Engineer: The target is 7,8-dihydroneopterin aldolase from Bacteroidota: MTTITIEGMEFYAPIGHFEEEQIIGTYFEVDLSFEVHTDNAEISDNLNDTVDYSRVYRIIKSIMTEKCNLLEHVCHKILTTITKEFNEIQSAKVKVSKLNPAMGGKINRVSVEKLFHI

The starting minibinder is: HHHHHHHNQQNYYQYLLQERNFMTRARMFQALLELYRDSDDPAEKRRLYQVARKAVQRWYRNLLREAEEDDSPQIRFYIQQVREYMEELERLQ

This is the structural model for those sequences.
Amino acid sequence: MTTITIEGMEFYAPIGHFEEEQIIGTYFEVDLSFEVHTDNAEISDNLNDTVDYSRVYRIIKSIMTEKCNLLEHVCHKILTTITKEFNEIQSAKVKVSKLNPAMGGKINRVSVEKLFHI
Amino acid sequence: HHHHHHHNQQNYYQYLLQERNFMTRARMFQALLELYRDSDDPAEKRRLYQVARKAVQRWYRNLLREAEEDDSPQIRFYIQQVREYMEELERLQ
């Protein structure tokens, strides 16, 4: 069982509760980790025997372009889509962070983290 | 010696965070005004005006609340800048 991590994926996206956030957009960071069996890829050194990281990124990029109110819903969409596309995935964790949120105070980011398990 | 360096890093980080938060909101407000000025549709202009007004009022209230906990020259300057943005918006009707 191997953990694969894609960290620091940056997006400018129309996601948020406030109307100006959906009109103008704001900055987000997405971190994803998932566990897969990589026994074949470890032996074969073949890219086709592991999860294609570029496909994972493209799926997340597409999801981030959709208007949405809640970070929780974004996390849900990412996990459900990724685990459907890659049935090899045994578990996954996604964190979606809104940078410089409009909530007052000295807050660098607000994040929602969600887990998936088989 | 190391105490001074560590405190300066934290103070500098807090200053930059506050500046970045301000600049993010200012860019968003100015983008709303640009969309307002570029629109030929009176109904769209009215909606954009109301969105901008709600956004800047929320921003102002948040700064006032922050100042109650951590009143500083930096936050007082931002409050004054946001007041000027609110006045600019009022002139647009």
């Amino acid at each position: 069982m191997t953990t694969i991590t894609i960290e620091g994926m940056e997006f400018y996206a129309p996601i948020g509760h406030f109307e100006e956030e959906q009109i103008i957009g704001t900055y987000f960071e997405v971190d994803l980790s998932f566990e897969v069996h990589t026994d074949n890829a470890e032996i074969s050194d073949n890219l086709n025997d592991t999860v294609d990281y570029s496909r994972v990124y493209r799926i997340i990029k597409s999801i981030m372009t959709e208007k949405c109110n809640l970070l929780e819903h974004v996390c849900h969409k990412i996990l459900t889509t990724i685990t459907k596309e890659f049935n090899e995935i045994q578990s996954a964790k996604v964190k979606v962070s809104k940078l410089n949120p409009a909530m007052g105070g000295k807050i660098n980011r607000v994040s929602v983290e969600k887990l998936f398990h088989i | 010696h190391h105490h001074h360096h560590h405190h300066n890093q934290q103070n500098y980080y807090q200053y930059l965070l506050q500046e970045r938060n301000f600049m993010t909101r200012a860019r968003m407000f100015q983008a709303l005004l640009e969309l307002y000025r570029d629109s030929d549709d009176p109904a769209e202009k009215r909606r954009l005006y109301q969105v901008a007004r709600k956004a800047v009022q929320r921003w102002y209230r948040n700064l006032l609340r922050e100042a109650e906990e951590d009143d500083s020259p930096q936050i007082r300057f931002y409050i004054q800048q946001v007041r000027e943005y609110m006045e600019e918006l009022e002139r647009l009707q």

Analyst: Every structure and binding effect here is a model's prediction, not a measurement.

Engineer: Binder R58 lies against target F18 and forms a salt bridge with target E20. What does R58F do?

Analyst: It ranks far worse. Phenylalanine still meets F18 but cannot pair with E20. Binder R25 also loses its hydrogen bonds to the target backbone, and binder N62 leaves target G104. The charge pair probably helps position the binder.

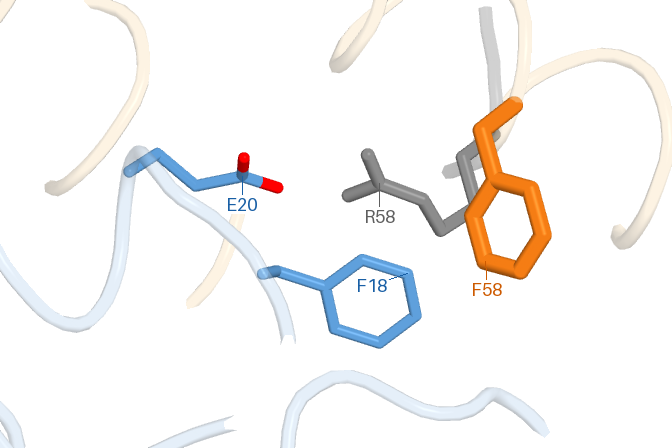
R58F near target F18 and E20, with the old side chain gray, the new one orange and target residues blue. Here and below, any dashes link polar atoms that lie close in one sampled model; the text goes by what most predictions agree on, which may be fewer bonds.

Engineer: Binder L32 rests on target E20 and I24. What about L32R/R58I, which also replaces that arginine?

Analyst: This is a far poorer predicted binder. It cannot be placed reliably on the target, so no contacts explain the result. Losing R58 plausibly contributes, but L32R is not isolated.

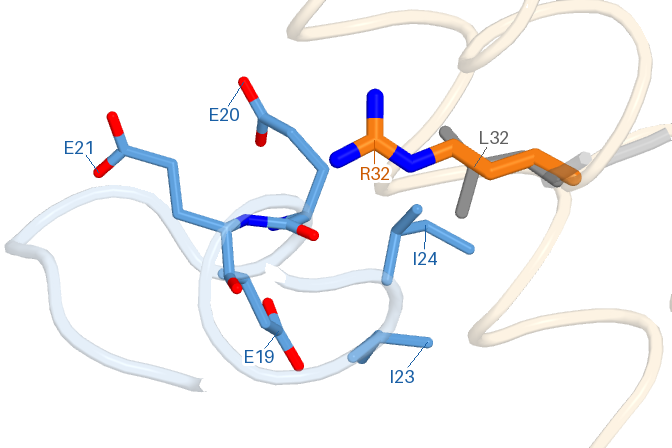
L32R, overlaid on the parent's pose, near target E19, E20, E21, I23 and I24.

Engineer: Binder R20 touches target N100 and hydrogen-bonds to N108, while binder E66 touches target G105. How does R20N/E66S fare?

Analyst: It ranks about level. The asparagine only grazes N100, and the serine hydrogen-bonds to the G105 backbone. Either both mutations matter little or their effects cancel.

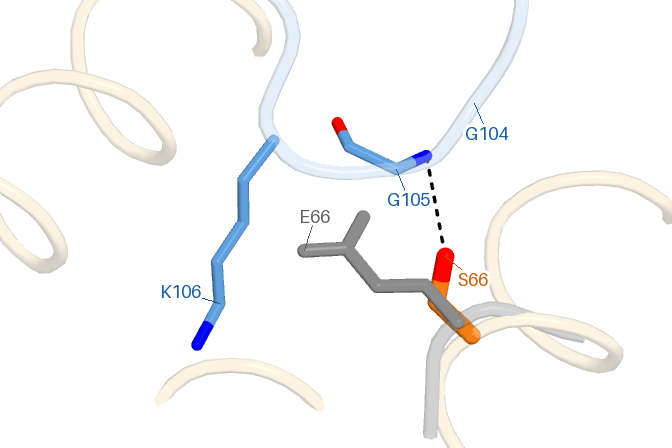
E66S beside target G104, G105 and K106.

Engineer: Binder A55, in the second helix, sits against target E20. And A55M?

Analyst: The ranking hardly moves. Methionine keeps that contact, suggesting room for a flexible side chain, though binder R25 loses its bond to the target N100 backbone.

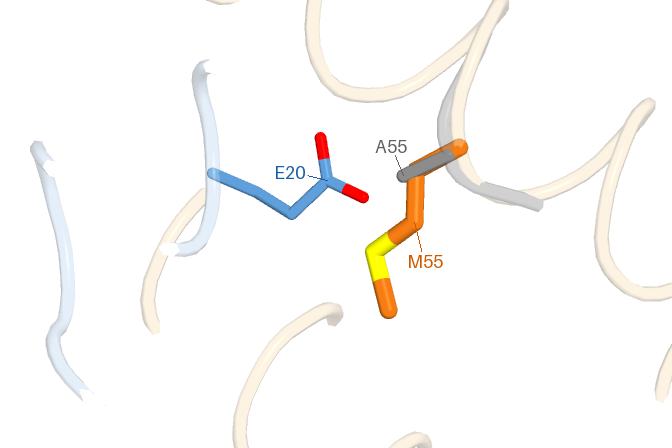
A55M beside target E20.

Engineer: Binder L16, in the first helix, has no consistent target contact. What happens with L16R?

Analyst: It ranks better and becomes the parent. Arginine makes no lasting contact either, and binder R20 loses its bond to target N108, so the contacts don't explain the gain.

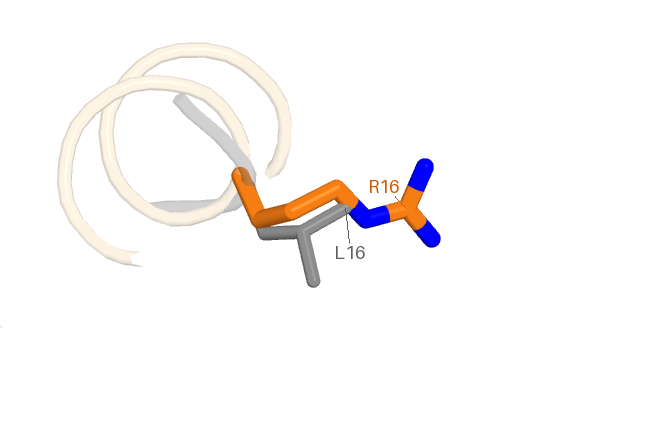
L16R, with no target residue near enough to draw.

Engineer: Back at binder A55, against target E20, what does A55H give?

Analyst: A poorer predicted binder. Histidine keeps the contact and even adds a hydrogen bond to E20. Since methionine is tolerated, the rigid, polar ring may be the difficulty more than size.

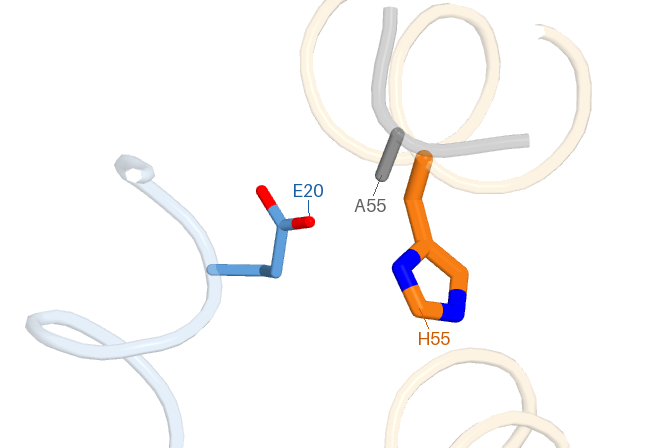
A55H beside target E20.

Engineer: Binder L17 lies across target K106, I107 and N108. How about L17D?

Analyst: That ranks worse. Aspartate only brushes N108, and binder N21 loses its hydrogen bond to target N100. A short, charged side chain likely cannot cover this loop as leucine does.

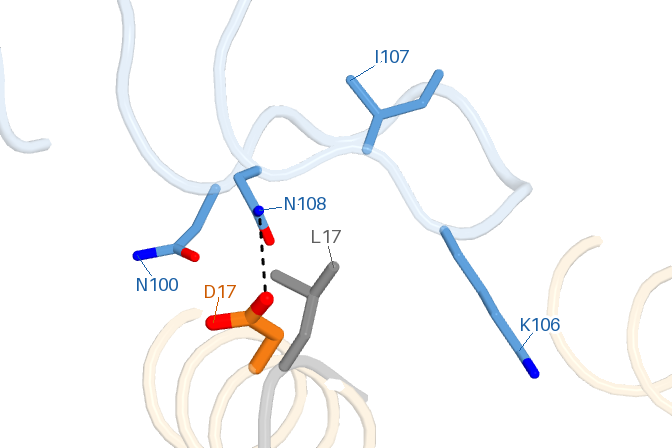
L17D near target N100, K106, I107 and N108.

Engineer: In the parent, binder N8 has no regular partner, and binder M28 touches target E20 and E21. What of N8T/M28I?

Analyst: It ranks much like the parent and is not kept. Threonine stays unengaged, isoleucine meets target E20 and I24, and binder R27 reaches target Y27. Either hydrophobic residue seems acceptable at position 28.

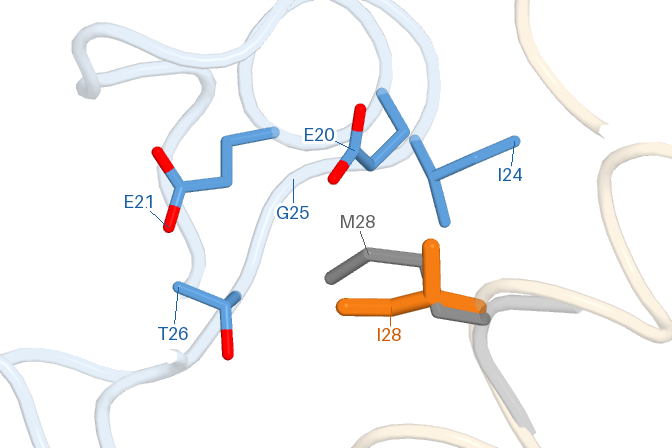
M28I near target E20, E21, I24, G25 and T26.

Engineer: The binder's own E19 has no stable contact with the target. What does E19L do?

Analyst: The rank is essentially unchanged. Leucine finds no partner either, which fits a position outside the interface.

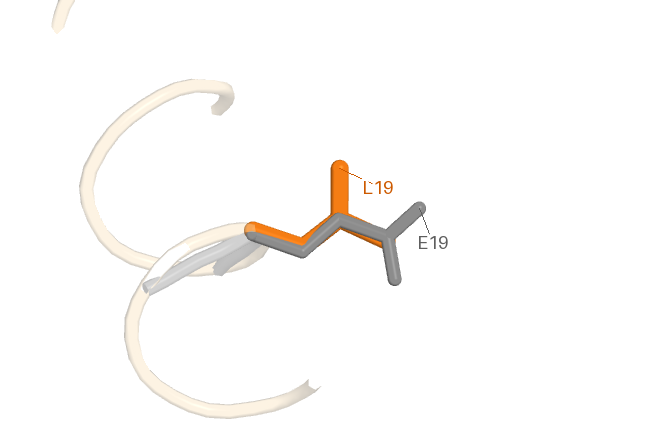
Binder E19L, with no target residue within drawing range.

Engineer: Y15E/L17D changes the unengaged binder Y15 along with the leucine on target K106 to N108. How does it compare?

Analyst: It is a poorer predicted binder. The glutamate stays free, the aspartate skims N108, and binder N21 again loses its bond to target N100. This mirrors L17D alone, which probably accounts for the drop.

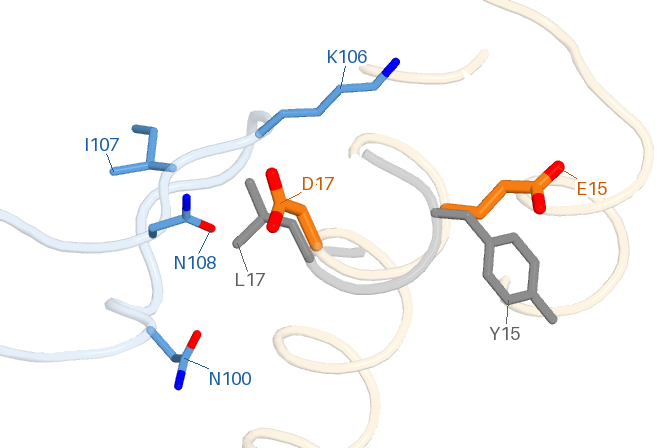
Y15E/L17D with target N100, K106, I107 and N108.

Engineer: Binder V51 nestles against target E19, E20 and I23. And V51Y?

Analyst: The variant ranks worse. Tyrosine retains target E19 and I23 but loses E20, suggesting that a large ring fits here less well than compact valine.

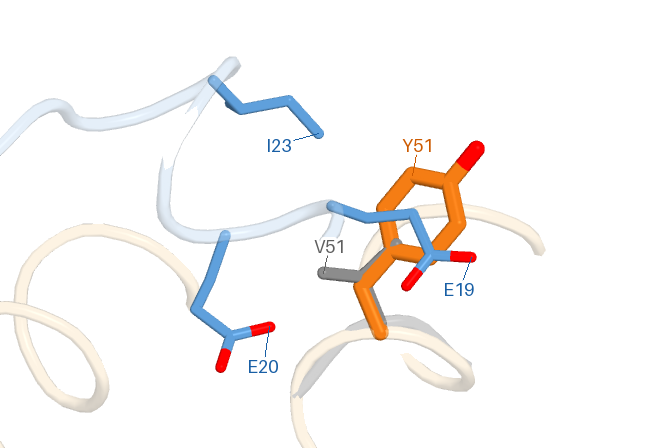
V51Y near target E19, E20 and I23.

Engineer: Binder D70 forms a salt bridge with target K106, as binder R58 does with target E20. What about R58S/D70M?

Analyst: It ranks far worse, and there is no dependable bound arrangement to inspect. Both charge pairs become impossible. That agrees with the other R58 replacements but leaves D70M's share unknown.

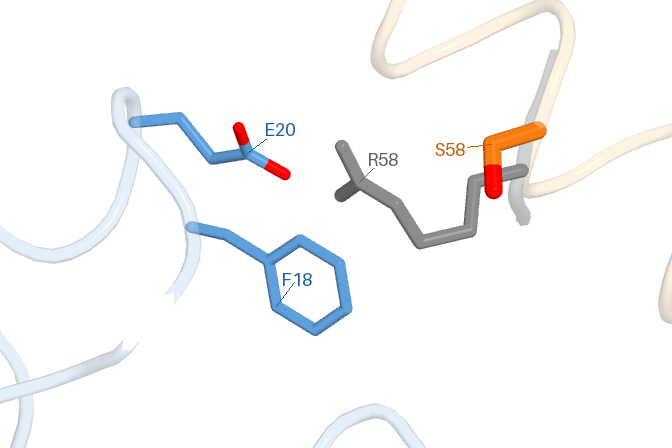
R58S with target F18 and E20.

Engineer: Binder R25 hydrogen-bonds to the backbone of target N100 and P101 and touches A102. How does R25K do?

Analyst: Far worse in the ranking. Lysine keeps only A102. Binder L17 leaves target I107 and binder N21 loses its bond to N100, although binder R20 regains its bond to target N108. Positive charge alone apparently cannot reproduce arginine's hydrogen bonding.

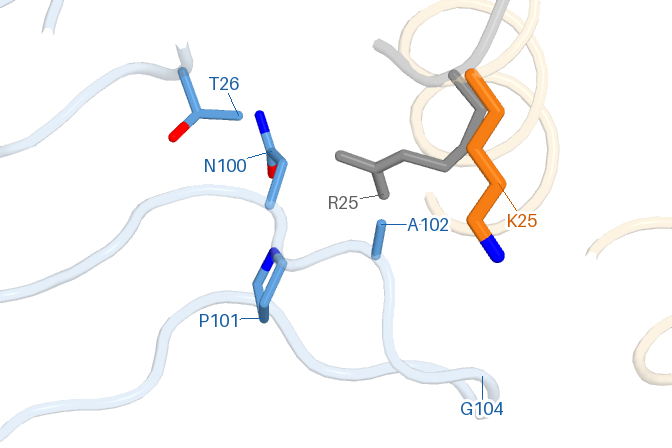
R25K near target T26, N100, P101, A102 and G104.

Engineer: Binder R47 makes a salt bridge with target E19, and binder E66 now hydrogen-bonds to the target G105 backbone. What does R47N/E66Y give?

Analyst: A much poorer predicted binder. Asparagine scarcely reaches target E19, and tyrosine moves onto target K106. Binder R20 gains bonds to target N100 and N108, but binder L17 and N21 suffer the same losses as with R25K. The missing salt bridge, the bulky ring or both could be responsible.

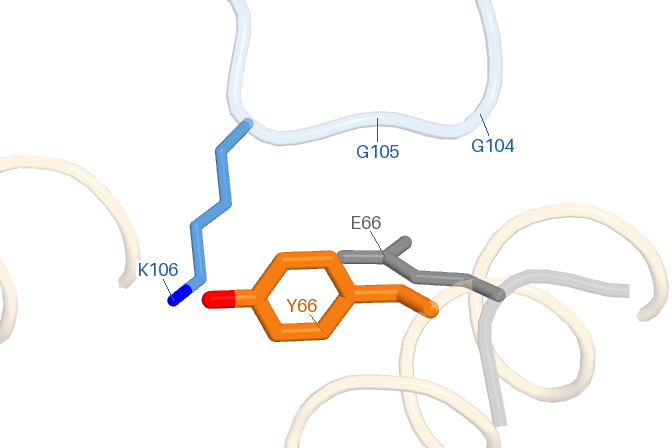
E66Y beside target G104, G105 and K106.

Engineer: R25A/Q50R replaces the arginine on target N100, P101 and A102, plus a second-helix glutamine with no settled contact. How does it fare?

Analyst: It ranks better and becomes the parent, with L16R retained. Binder R50 forms a salt bridge with target E19, while the alanine just grazes A102. Binder T24 trades packing on N100 for a hydrogen bond to its backbone and contact with A102. Binder N21 meets P101 but loses its N100 bond, and binder L17 leaves target I107. The new charge pair may help, and alanine may let its neighbors settle onto the loop where lysine does not. Neither mutation can be credited alone.

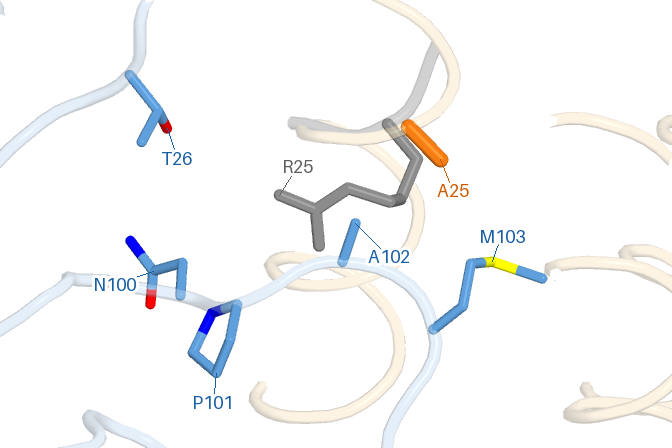
R25A near target T26, N100, P101, A102 and M103.

Engineer: Binder Y15 still has no regular target partner. What about Y15D?

Analyst: It ranks on a par with the parent. Aspartate is also unengaged, so this position appears to contribute little.

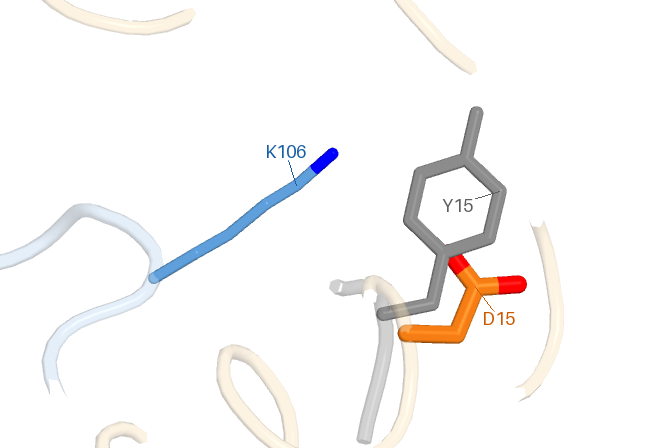
Y15D with target K106.

Engineer: Binder R20 rests on target N100, and binder W59 lightly brushes target E20 and A102. And R20K/W59Q?

Analyst: There is no real change in rank, so the parent stays. Lysine keeps N100, glutamine has no persistent contact, and binder L32 picks up target I23. Neither original side chain seems essential.

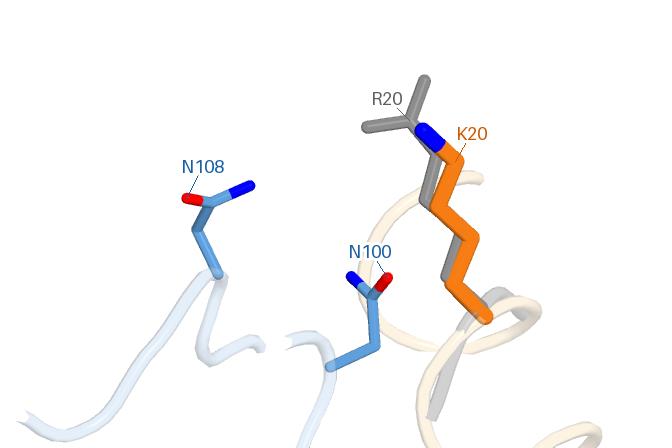
R20K near target N100 and N108.

Engineer: Which design is best overall?

Analyst: L16R/R25A/Q50R, a far better predicted binder than the start, with a confidently modelled interface: HHHHHHHNQQNYYQYRLQERNFMTAARMFQALLELYRDSDDPAEKRRLYRVARKAVQRWYRNLLREAEEDDSPQIRFYIQQVREYMEELERLQ

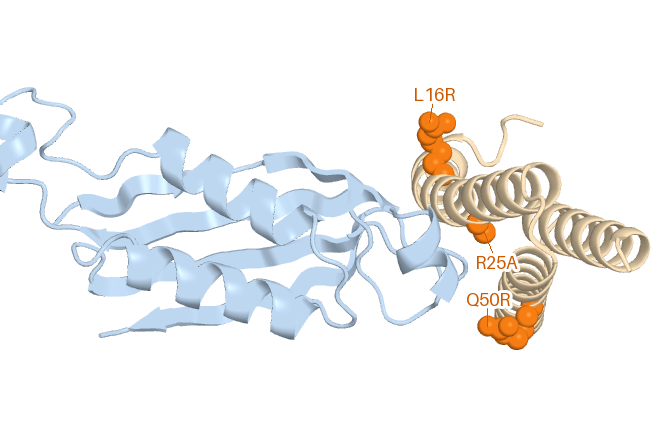
The final complex, with the target pale blue, the binder pale orange and the L16R/R25A/Q50R side chains as orange spheres.

Engineer: What does this target want from a binder?

Analyst: The predictions favor covering two patches. At the acidic one, they favor arginine at binder 58 for target F18 and E20, and an arginine facing target E19, supplied by binder R50 in the best design. Compact binder V51 sits against target E19, E20 and I23, while hydrophobic binder M28, A31 and L32 cover target I24.

At the target loop from N100 to N108, they favor leucine at binder 17 and polar side chains that bond to the exposed backbone. In the best design those are binder N21, T24 and E66, alongside a small A25. Binder D70 also pairs with target K106, and binder R27 hydrogen-bonds to target Y12, G25 and T26, though no variant isolates their value.

The predictions argue against replacing binder R58, and against aspartate at 17, lysine at 25, tyrosine at 51, histidine at 55 and the R47N/E66Y combination.